Side-chain changes in a nanobody designed against a KTSC domain-containing protein

The starting design was a nanobody of 123 residues, modelled with its framework and loops lying against the helices and neighbouring loops of a KTSC domain-containing protein from Alphaproteobacteria. All structures and binding effects described here were computed, not measured. Numbering runs sequentially along each chain and follows no antibody scheme.

Target: MPSSVIRFVRYAPATRELKVTFVSGRLYVYEDVPPEVAAAFKAARSKGTFFNQEIRDRYVYRDITHEYAG

Starting design: QVQLQESGGGLVQAGGSLRLSCAASGQIDSNYRMGWFRQAPGKEREFVALIPLSNGITYYADSVQGRFTISRDNAETTVYLQMNSLKPEDTAVYYCAAFTVPRKSSSKPETYWGQGTQVTVSS

The predicted pose of the binder on its target:
Amino acid sequence: MPSSVIRFVRYAPATRELKVTFVSGRLYVYEDVPPEVAAAFKAARSKGTFFNQEIRDRYVYRDITHEYAG
Amino acid sequence: QVQLQESGGGLVQAGGSLRLSCAASGQIDSNYRMGWFRQAPGKEREFVALIPLSNGITYYADSVQGRFTISRDNAETTVYLQMNSLKPEDTAVYYCAAFTVPRKSSSKPETYWGQGTQVTVSS
Repeated sequence: MPSSVIRFVRYAPATRELKVTFVSGRLYVYEDVPPEVAAAFKAARSKGTFFNQEIRDRYVYRDITHEYAG
Repeated sequence: QVQLQESGGGLVQAGGSLRLSCAASGQIDSNYRMGWFRQAPGKEREFVALIPLSNGITYYADSVQGRFTISRDNAETTVYLQMNSLKPEDTAVYYCAAFTVPRKSSSKPETYWGQGTQVTVSS
């Protein structure tokens, strides 16, 4: 089974954008995420499980990895 | 339209237990998640626990893991929060929430809140 790949979760309430940083270095922005869902995700003990069940394949997203230079 | 009715709050000594209930009515289906949030005086509302109506996989905030259990009654759309080993920092107004996370949403997600039930844990 794949391990959790999530390194960091950040939410912008004004735009309802949820940024998810993966251990691989990929950075995705999920759009139109309700504040309640984002709060649950950030607070959940198992972020990988939450992501796979409640975020993945449920929201439009963009890959923005190229917008962030290390 | 979804209506939520919380009950079960009260005053309890530290180390004690309480069970909160939230009865949902209206147009609620398996696309909904139900859960609990809480707000202490002077603090922002924070996540406590969540149970999707479709699969029953529970999620908890780290601060309540192992002490609180969320469950549901399949015959009635009612969720429960069993709160054990209560601490004074659990003192808050507890809100039931119901919201959608649809796989095929072409419309805005909807969130409904109850009126809240006070839980006070004395030392």

The binder's Phe37, Phe99, Thr111 and Trp113 gathered around target Glu36, while its Phe47 rested on target Ala40 and Ala43. From CDR2, Leu50, Ile57 and Tyr59 covered target Thr49, Phe50, Gln53 and Glu54. Arg33 of CDR1 formed a salt bridge with target Glu54, and Val101 of CDR3 lay against target Arg58 and Tyr59. Each step altered the running best, which at first was this design.

In the first step, the binder bearing Asn55Leu was predicted to perform like the running best. Asn55, in CDR2, had only grazed target Gln53, and leucine found no lasting partner. The backbone hydrogen bond from binder Tyr60 to target Arg45 also lapsed, without evident cost. The change was not kept.

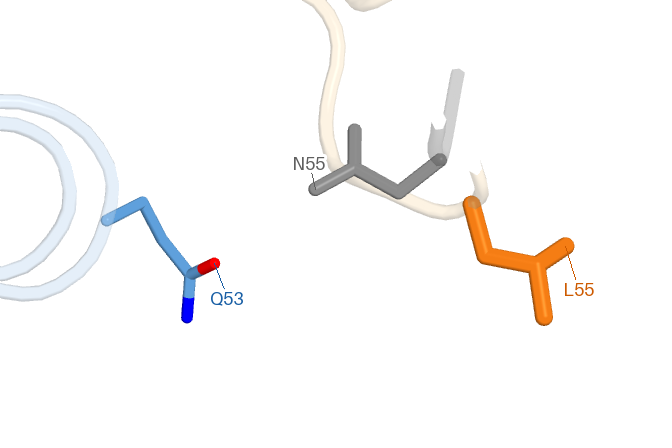
Asn55Leu beside target Gln53, with the old side chain in gray, the new one in orange and target residues in blue. The close-ups each come from a single predicted structure, whose polar contacts are dashed; the text follows the consensus of the predictions, so the two can differ.

Introducing Pro102Gly + Pro109Lys into CDR3 was expected to leave binding about the same. Pro102 had scarcely reached target Arg58, whereas Gly102 made a backbone hydrogen bond to target Tyr59. Lys109 gave up the proline's packing on target Pro34 and made no steady contact of its own. The separate effects could not be read from this pair, and the starting design was retained.

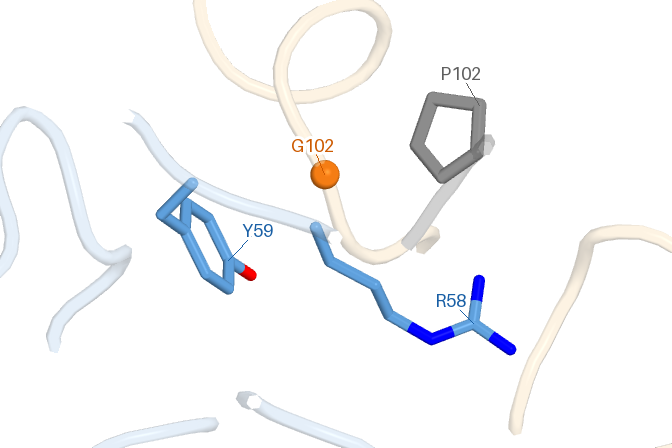
Pro102Gly with target Arg58 and Tyr59, the old binder laid onto the new pose.

With Arg33Glu, the binder was predicted to rank far below the running best. The CDR1 arginine had paired with target Glu54, although it also sat near the like charge of target Arg58. The variant could not be placed reliably on the target. A plausible reason was that two carboxylates now faced each other where a salt bridge had been.

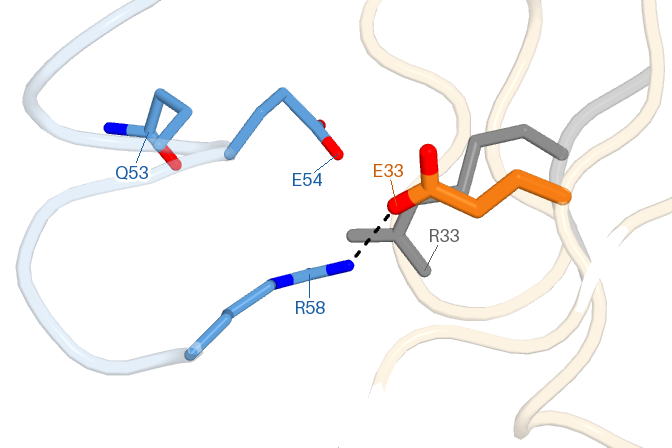
Arg33Glu with target Gln53, Glu54 and Arg58.

For the Tyr32Phe variant, expected binding was on par with the running best's. Neither ring at this CDR1 position kept steady contact with the target, so removing the hydroxyl apparently took nothing from the interface. Tyrosine stayed.

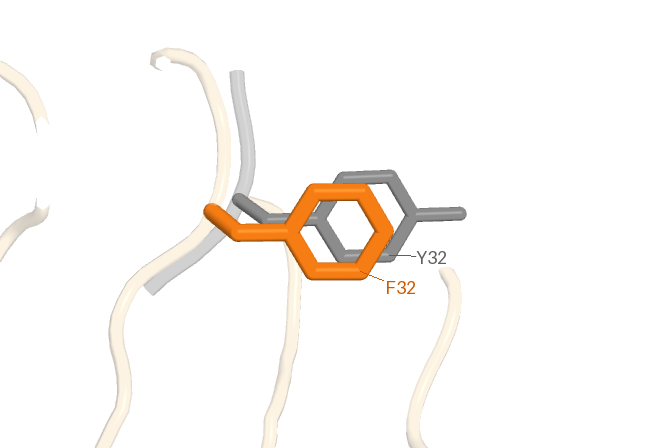
Tyr32Phe, with no target residue close enough to be drawn.

With Arg33Asp + Tyr59Ser, the predicted affinity fell sharply, and no dependable pose emerged. Aspartate again put an acid where the partner of target Glu54 had been. Serine removed the CDR2 ring that had lain across target Thr49, Phe50 and Glu54. Either loss could have been damaging, and the pair was discarded.

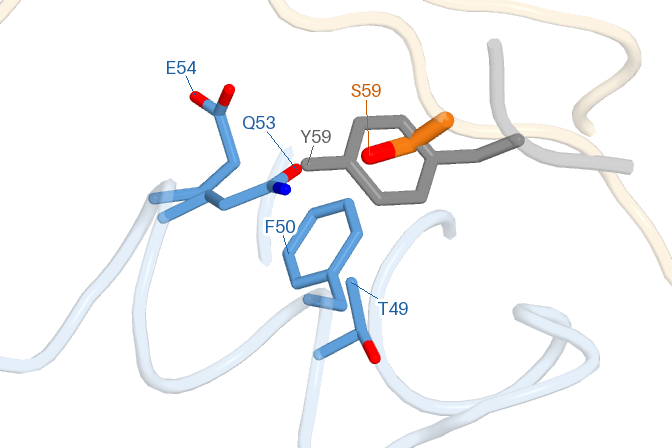
Tyr59Ser with target Thr49, Phe50, Gln53 and Glu54.

The binder bearing Arg33Ala performed like the running best in the predictions. Alanine made no steady contact, but binder Asn55 and Tyr59 both took up hydrogen bonds to target Glu54, and binder Lys104 paired its backbone with that of target Arg58. The salt bridge thus seemed replaceable, suggesting that the trouble with Glu33 had been the added negative charge. The starting design remained the running best.

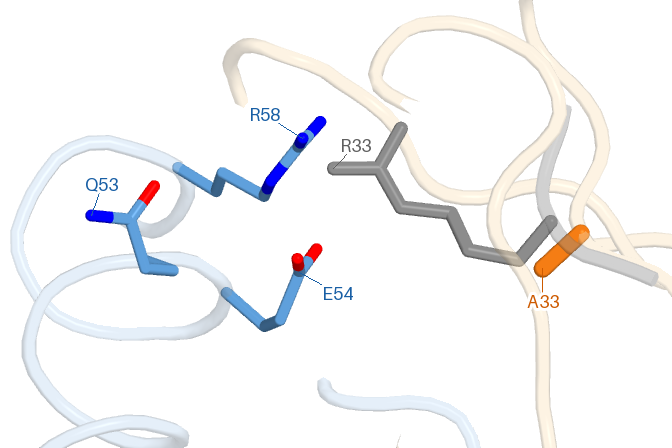
Arg33Ala with target Gln53, Glu54 and Arg58.

Introducing Pro102Gly alone was predicted to raise binding. Gly102 again hydrogen-bonded through its backbone to target Tyr59. Binder Arg103 exchanged its like-charge approach to target Arg58 for a backbone hydrogen bond with it, and binder Tyr59 gained a hydrogen bond to target Glu54. Binder Val101 shifted from target Tyr59 to Val37, while binder Pro109 left target Pro34.

Glycine has an amide hydrogen and a freedom of rotation that proline lacks, which probably let CDR3 settle along the target's loop. By comparison, Pro109Lys appeared to have cancelled this benefit in the earlier pair. The Pro102Gly design became the running best.

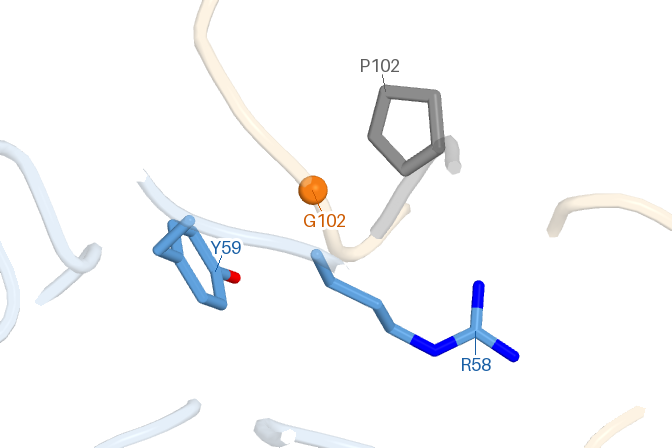
Pro102Gly with target Arg58 and Tyr59.

With Tyr59Gly + Lys104Phe, the binder likely ranked far below the running best, and its modelled position became uncertain. Binder Tyr59 had both covered target Thr49, Phe50 and Glu54 and hydrogen-bonded to the last of these, whereas Lys104, in CDR3, had no steady partner. Loss of the ring was therefore the more obvious suspect, although the step did not isolate it.

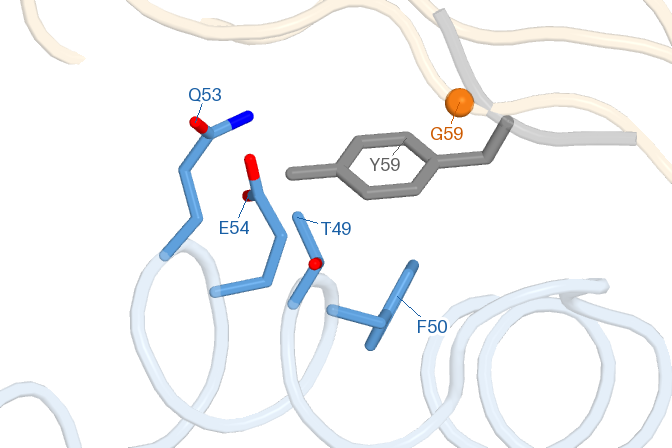
Tyr59Gly with target Thr49, Phe50, Gln53 and Glu54.

For the Lys104Arg variant, binding was expected to match the running best's. The change preserved the positive charge, and arginine, like lysine, formed no persistent contact with the target. Lysine was retained.

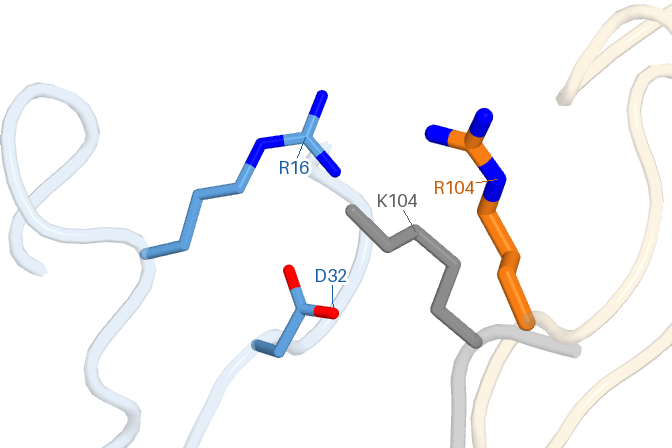
Lys104Arg with target Arg16 and Asp32.

With Gly102Pro + Lys104Gly, the computed affinity fell. The restored proline leaned on target Tyr59 in place of the backbone hydrogen bond, and Gly104 had no steady contact. Binder Pro109 returned to target Pro34, but binder Tyr59 lost its hydrogen bond to target Glu54, and binder Asp62 and Val101 left target Arg45 and Val37, respectively. This largely reversed the effects of Pro102Gly, though a contribution from Gly104 could not be excluded. Neither change was kept.

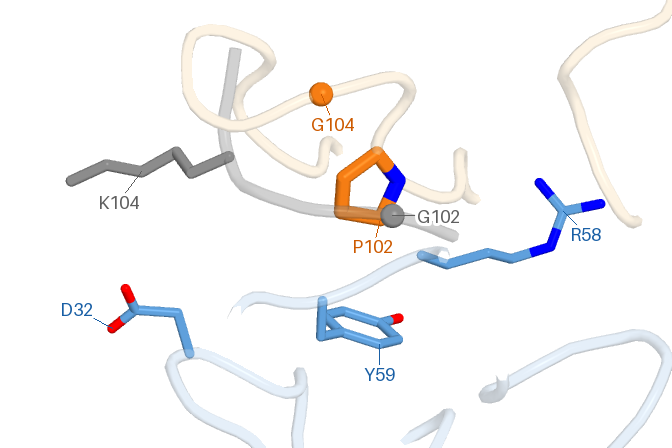
Gly102Pro + Lys104Gly with target Asp32, Arg58 and Tyr59.

The binder bearing Phe99Leu was predicted to outperform the running best. The CDR3 phenylalanine had lain on target Glu36 and Val37, and leucine kept only the Glu36 contact. Binder Val101 moved from target Val37 to Glu54, and binder Glu110 came near the like charge of target Asp32. These contacts did not readily explain the gain, though a smaller hydrophobic side chain may have fitted the helix more comfortably. Leu99 was carried forward with Gly102.

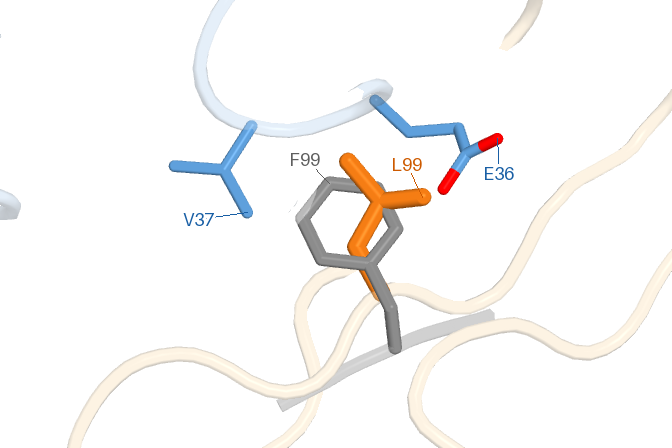
Phe99Leu with target Glu36 and Val37.

Introducing Tyr59Trp into the binder was predicted to lower binding. Tryptophan kept the tyrosine's contacts, including a hydrogen bond to target Glu54, and also reached target Gln53. However, binder Ile57 lost its hold on Gln53, binder Val101 left Glu54, and the backbone bond between binder Tyr60 and target Arg45 disappeared. A new bond from binder Arg33 to the Glu54 backbone evidently did not compensate. The larger ring seemed to displace its neighbours, and tyrosine stayed.

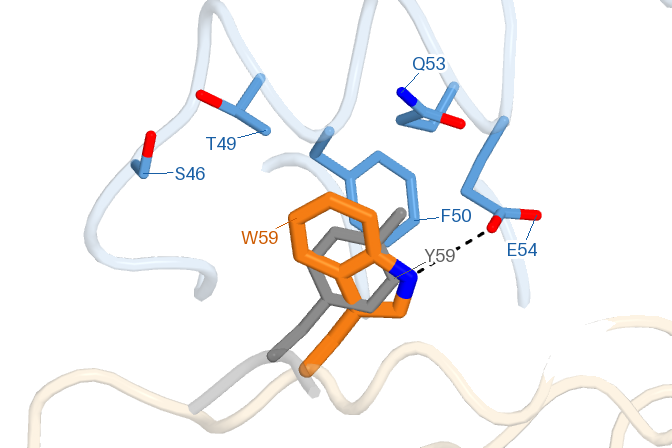
Tyr59Trp with target Ser46, Thr49, Phe50, Gln53 and Glu54.

With Leu50Val + Leu99Val, the binder's predicted rank dropped far below the running best, and no reliable pose was found. Leu50, in CDR2, had rested on target Phe50, and Leu99 on target Glu36. Valine is shorter and branches nearer the backbone, so it may have fallen short at either site or both. The two leucines were retained.

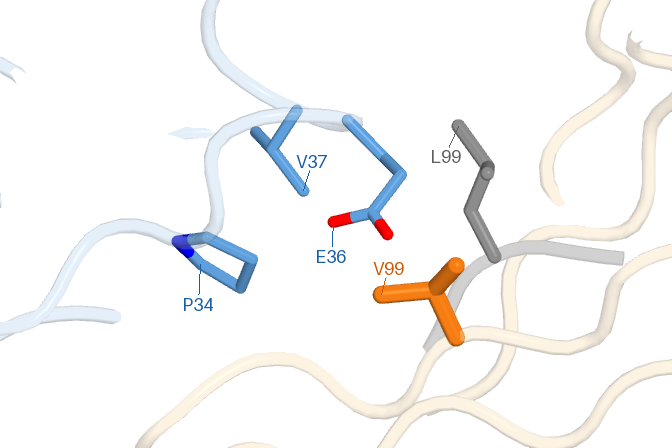
Leu99Val with target Pro34, Glu36 and Val37.

For the Leu50Glu variant, expected binding was far weaker than the running best's, again without a well-defined pose. A carboxylate replaced the nonpolar side chain that had met target Phe50. Burying a charge beside that ring, with target Glu54 nearby, was probably costly, and the change was dropped.

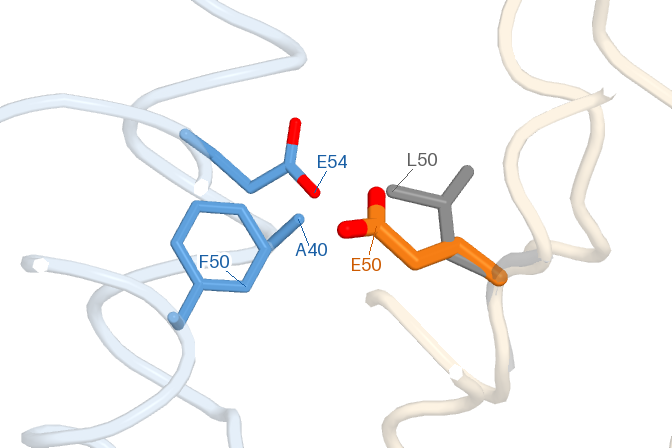
Leu50Glu with target Ala40, Phe50 and Glu54, the variant laid onto the earlier design's pose.

With Glu110Lys, the modelled affinity fell steeply. In the running best, this CDR3 glutamate formed a salt bridge with target Arg16 and lay against target Pro34. Lysine held neither contact, and binder Gly102 lost its hydrogen bond to target Tyr59, although binder Arg33 and Pro109 gained contacts elsewhere. Pairing with Arg16 apparently mattered more than the acid's nearness to target Asp32, and Glu110 stayed.

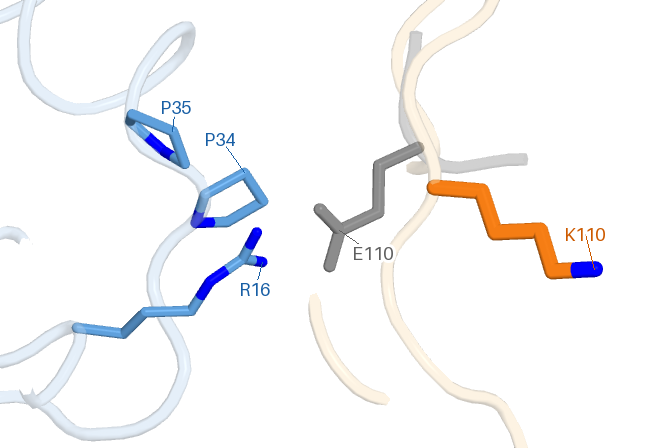
Glu110Lys with target Arg16, Pro34 and Pro35.

The binder bearing Arg33Asn + Pro52Ala was computed to outperform the running best. Asn33 replaced the salt bridge to target Glu54 with a hydrogen bond and removed a positive charge from beside target Arg58. Ala52, in CDR2, only brushed Glu54, as proline had. Binder Arg103 came to rest on target Tyr59, while Gly102 lost its bond to that residue and binder Val101 left Glu54. A neutral hydrogen-bond donor plausibly suited a site between opposite charges, but neither change could be credited alone. Both were kept.

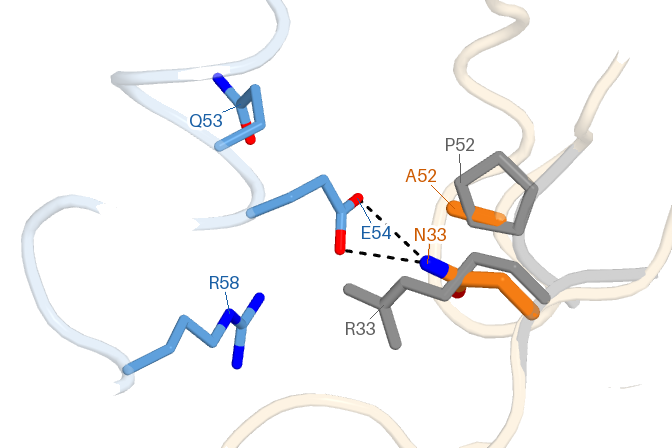
Arg33Asn + Pro52Ala with target Gln53, Glu54 and Arg58.

The best design overall thus carried Arg33Asn + Pro52Ala + Phe99Leu + Pro102Gly. It was predicted to bind far better than the starting design, with a confidently modelled interface.

Final design: QVQLQESGGGLVQAGGSLRLSCAASGQIDSNYNMGWFRQAPGKEREFVALIALSNGITYYADSVQGRFTISRDNAETTVYLQMNSLKPEDTAVYYCAALTVGRKSSSKPETYWGQGTQVTVSS

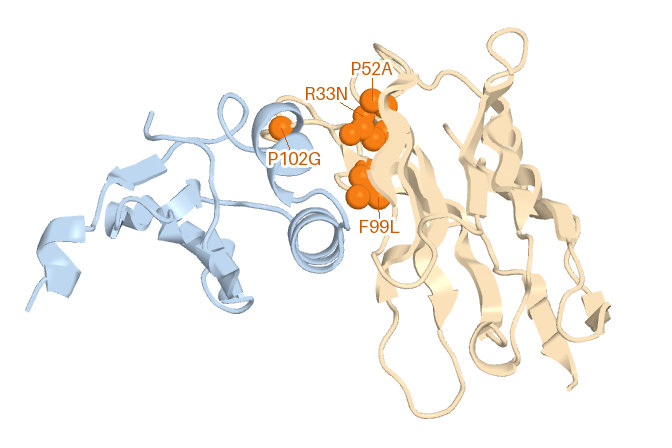
The whole final complex, with the target in pale blue, the binder in pale orange and side chains that differ from the start as orange spheres.

Taken together, the predictions favored a binder that spanned the target's helices and held its flanking loops through backbone hydrogen bonds. Target Glu36 was enclosed by binder Phe37, Leu99 and Trp113, with polar partners in binder Arg45 and Thr111. Binder Phe47 covered target Ala40 and Ala43, and binder Tyr60 and Asp62 held target Arg45, although these framework residues were never varied.

Among the varied binder positions, the predictions favored tyrosine at 59, to cover target Thr49 and Phe50 and bond to Glu54, and an acid at 110, facing target Arg16. They preferred leucine to phenylalanine at 99, and glycine to proline at 102, where flexibility appeared to help binder Arg103 meet the backbone of target Arg58. Position 33 accepted arginine or alanine, and the best design had asparagine there alongside Ala52. Leucine remained the best-supported choice at 50, even though its contact with target Phe50 was not evident in the final model. The single changes at 32, 55 and 104 made little difference.

The predictions argued against acids at binder positions 33 and 50, lysine at 110 and the bulkier tryptophan at 59. They also disfavored stripping the ring from 59 or shortening the leucines at 50 and 99, though that evidence came only from paired changes.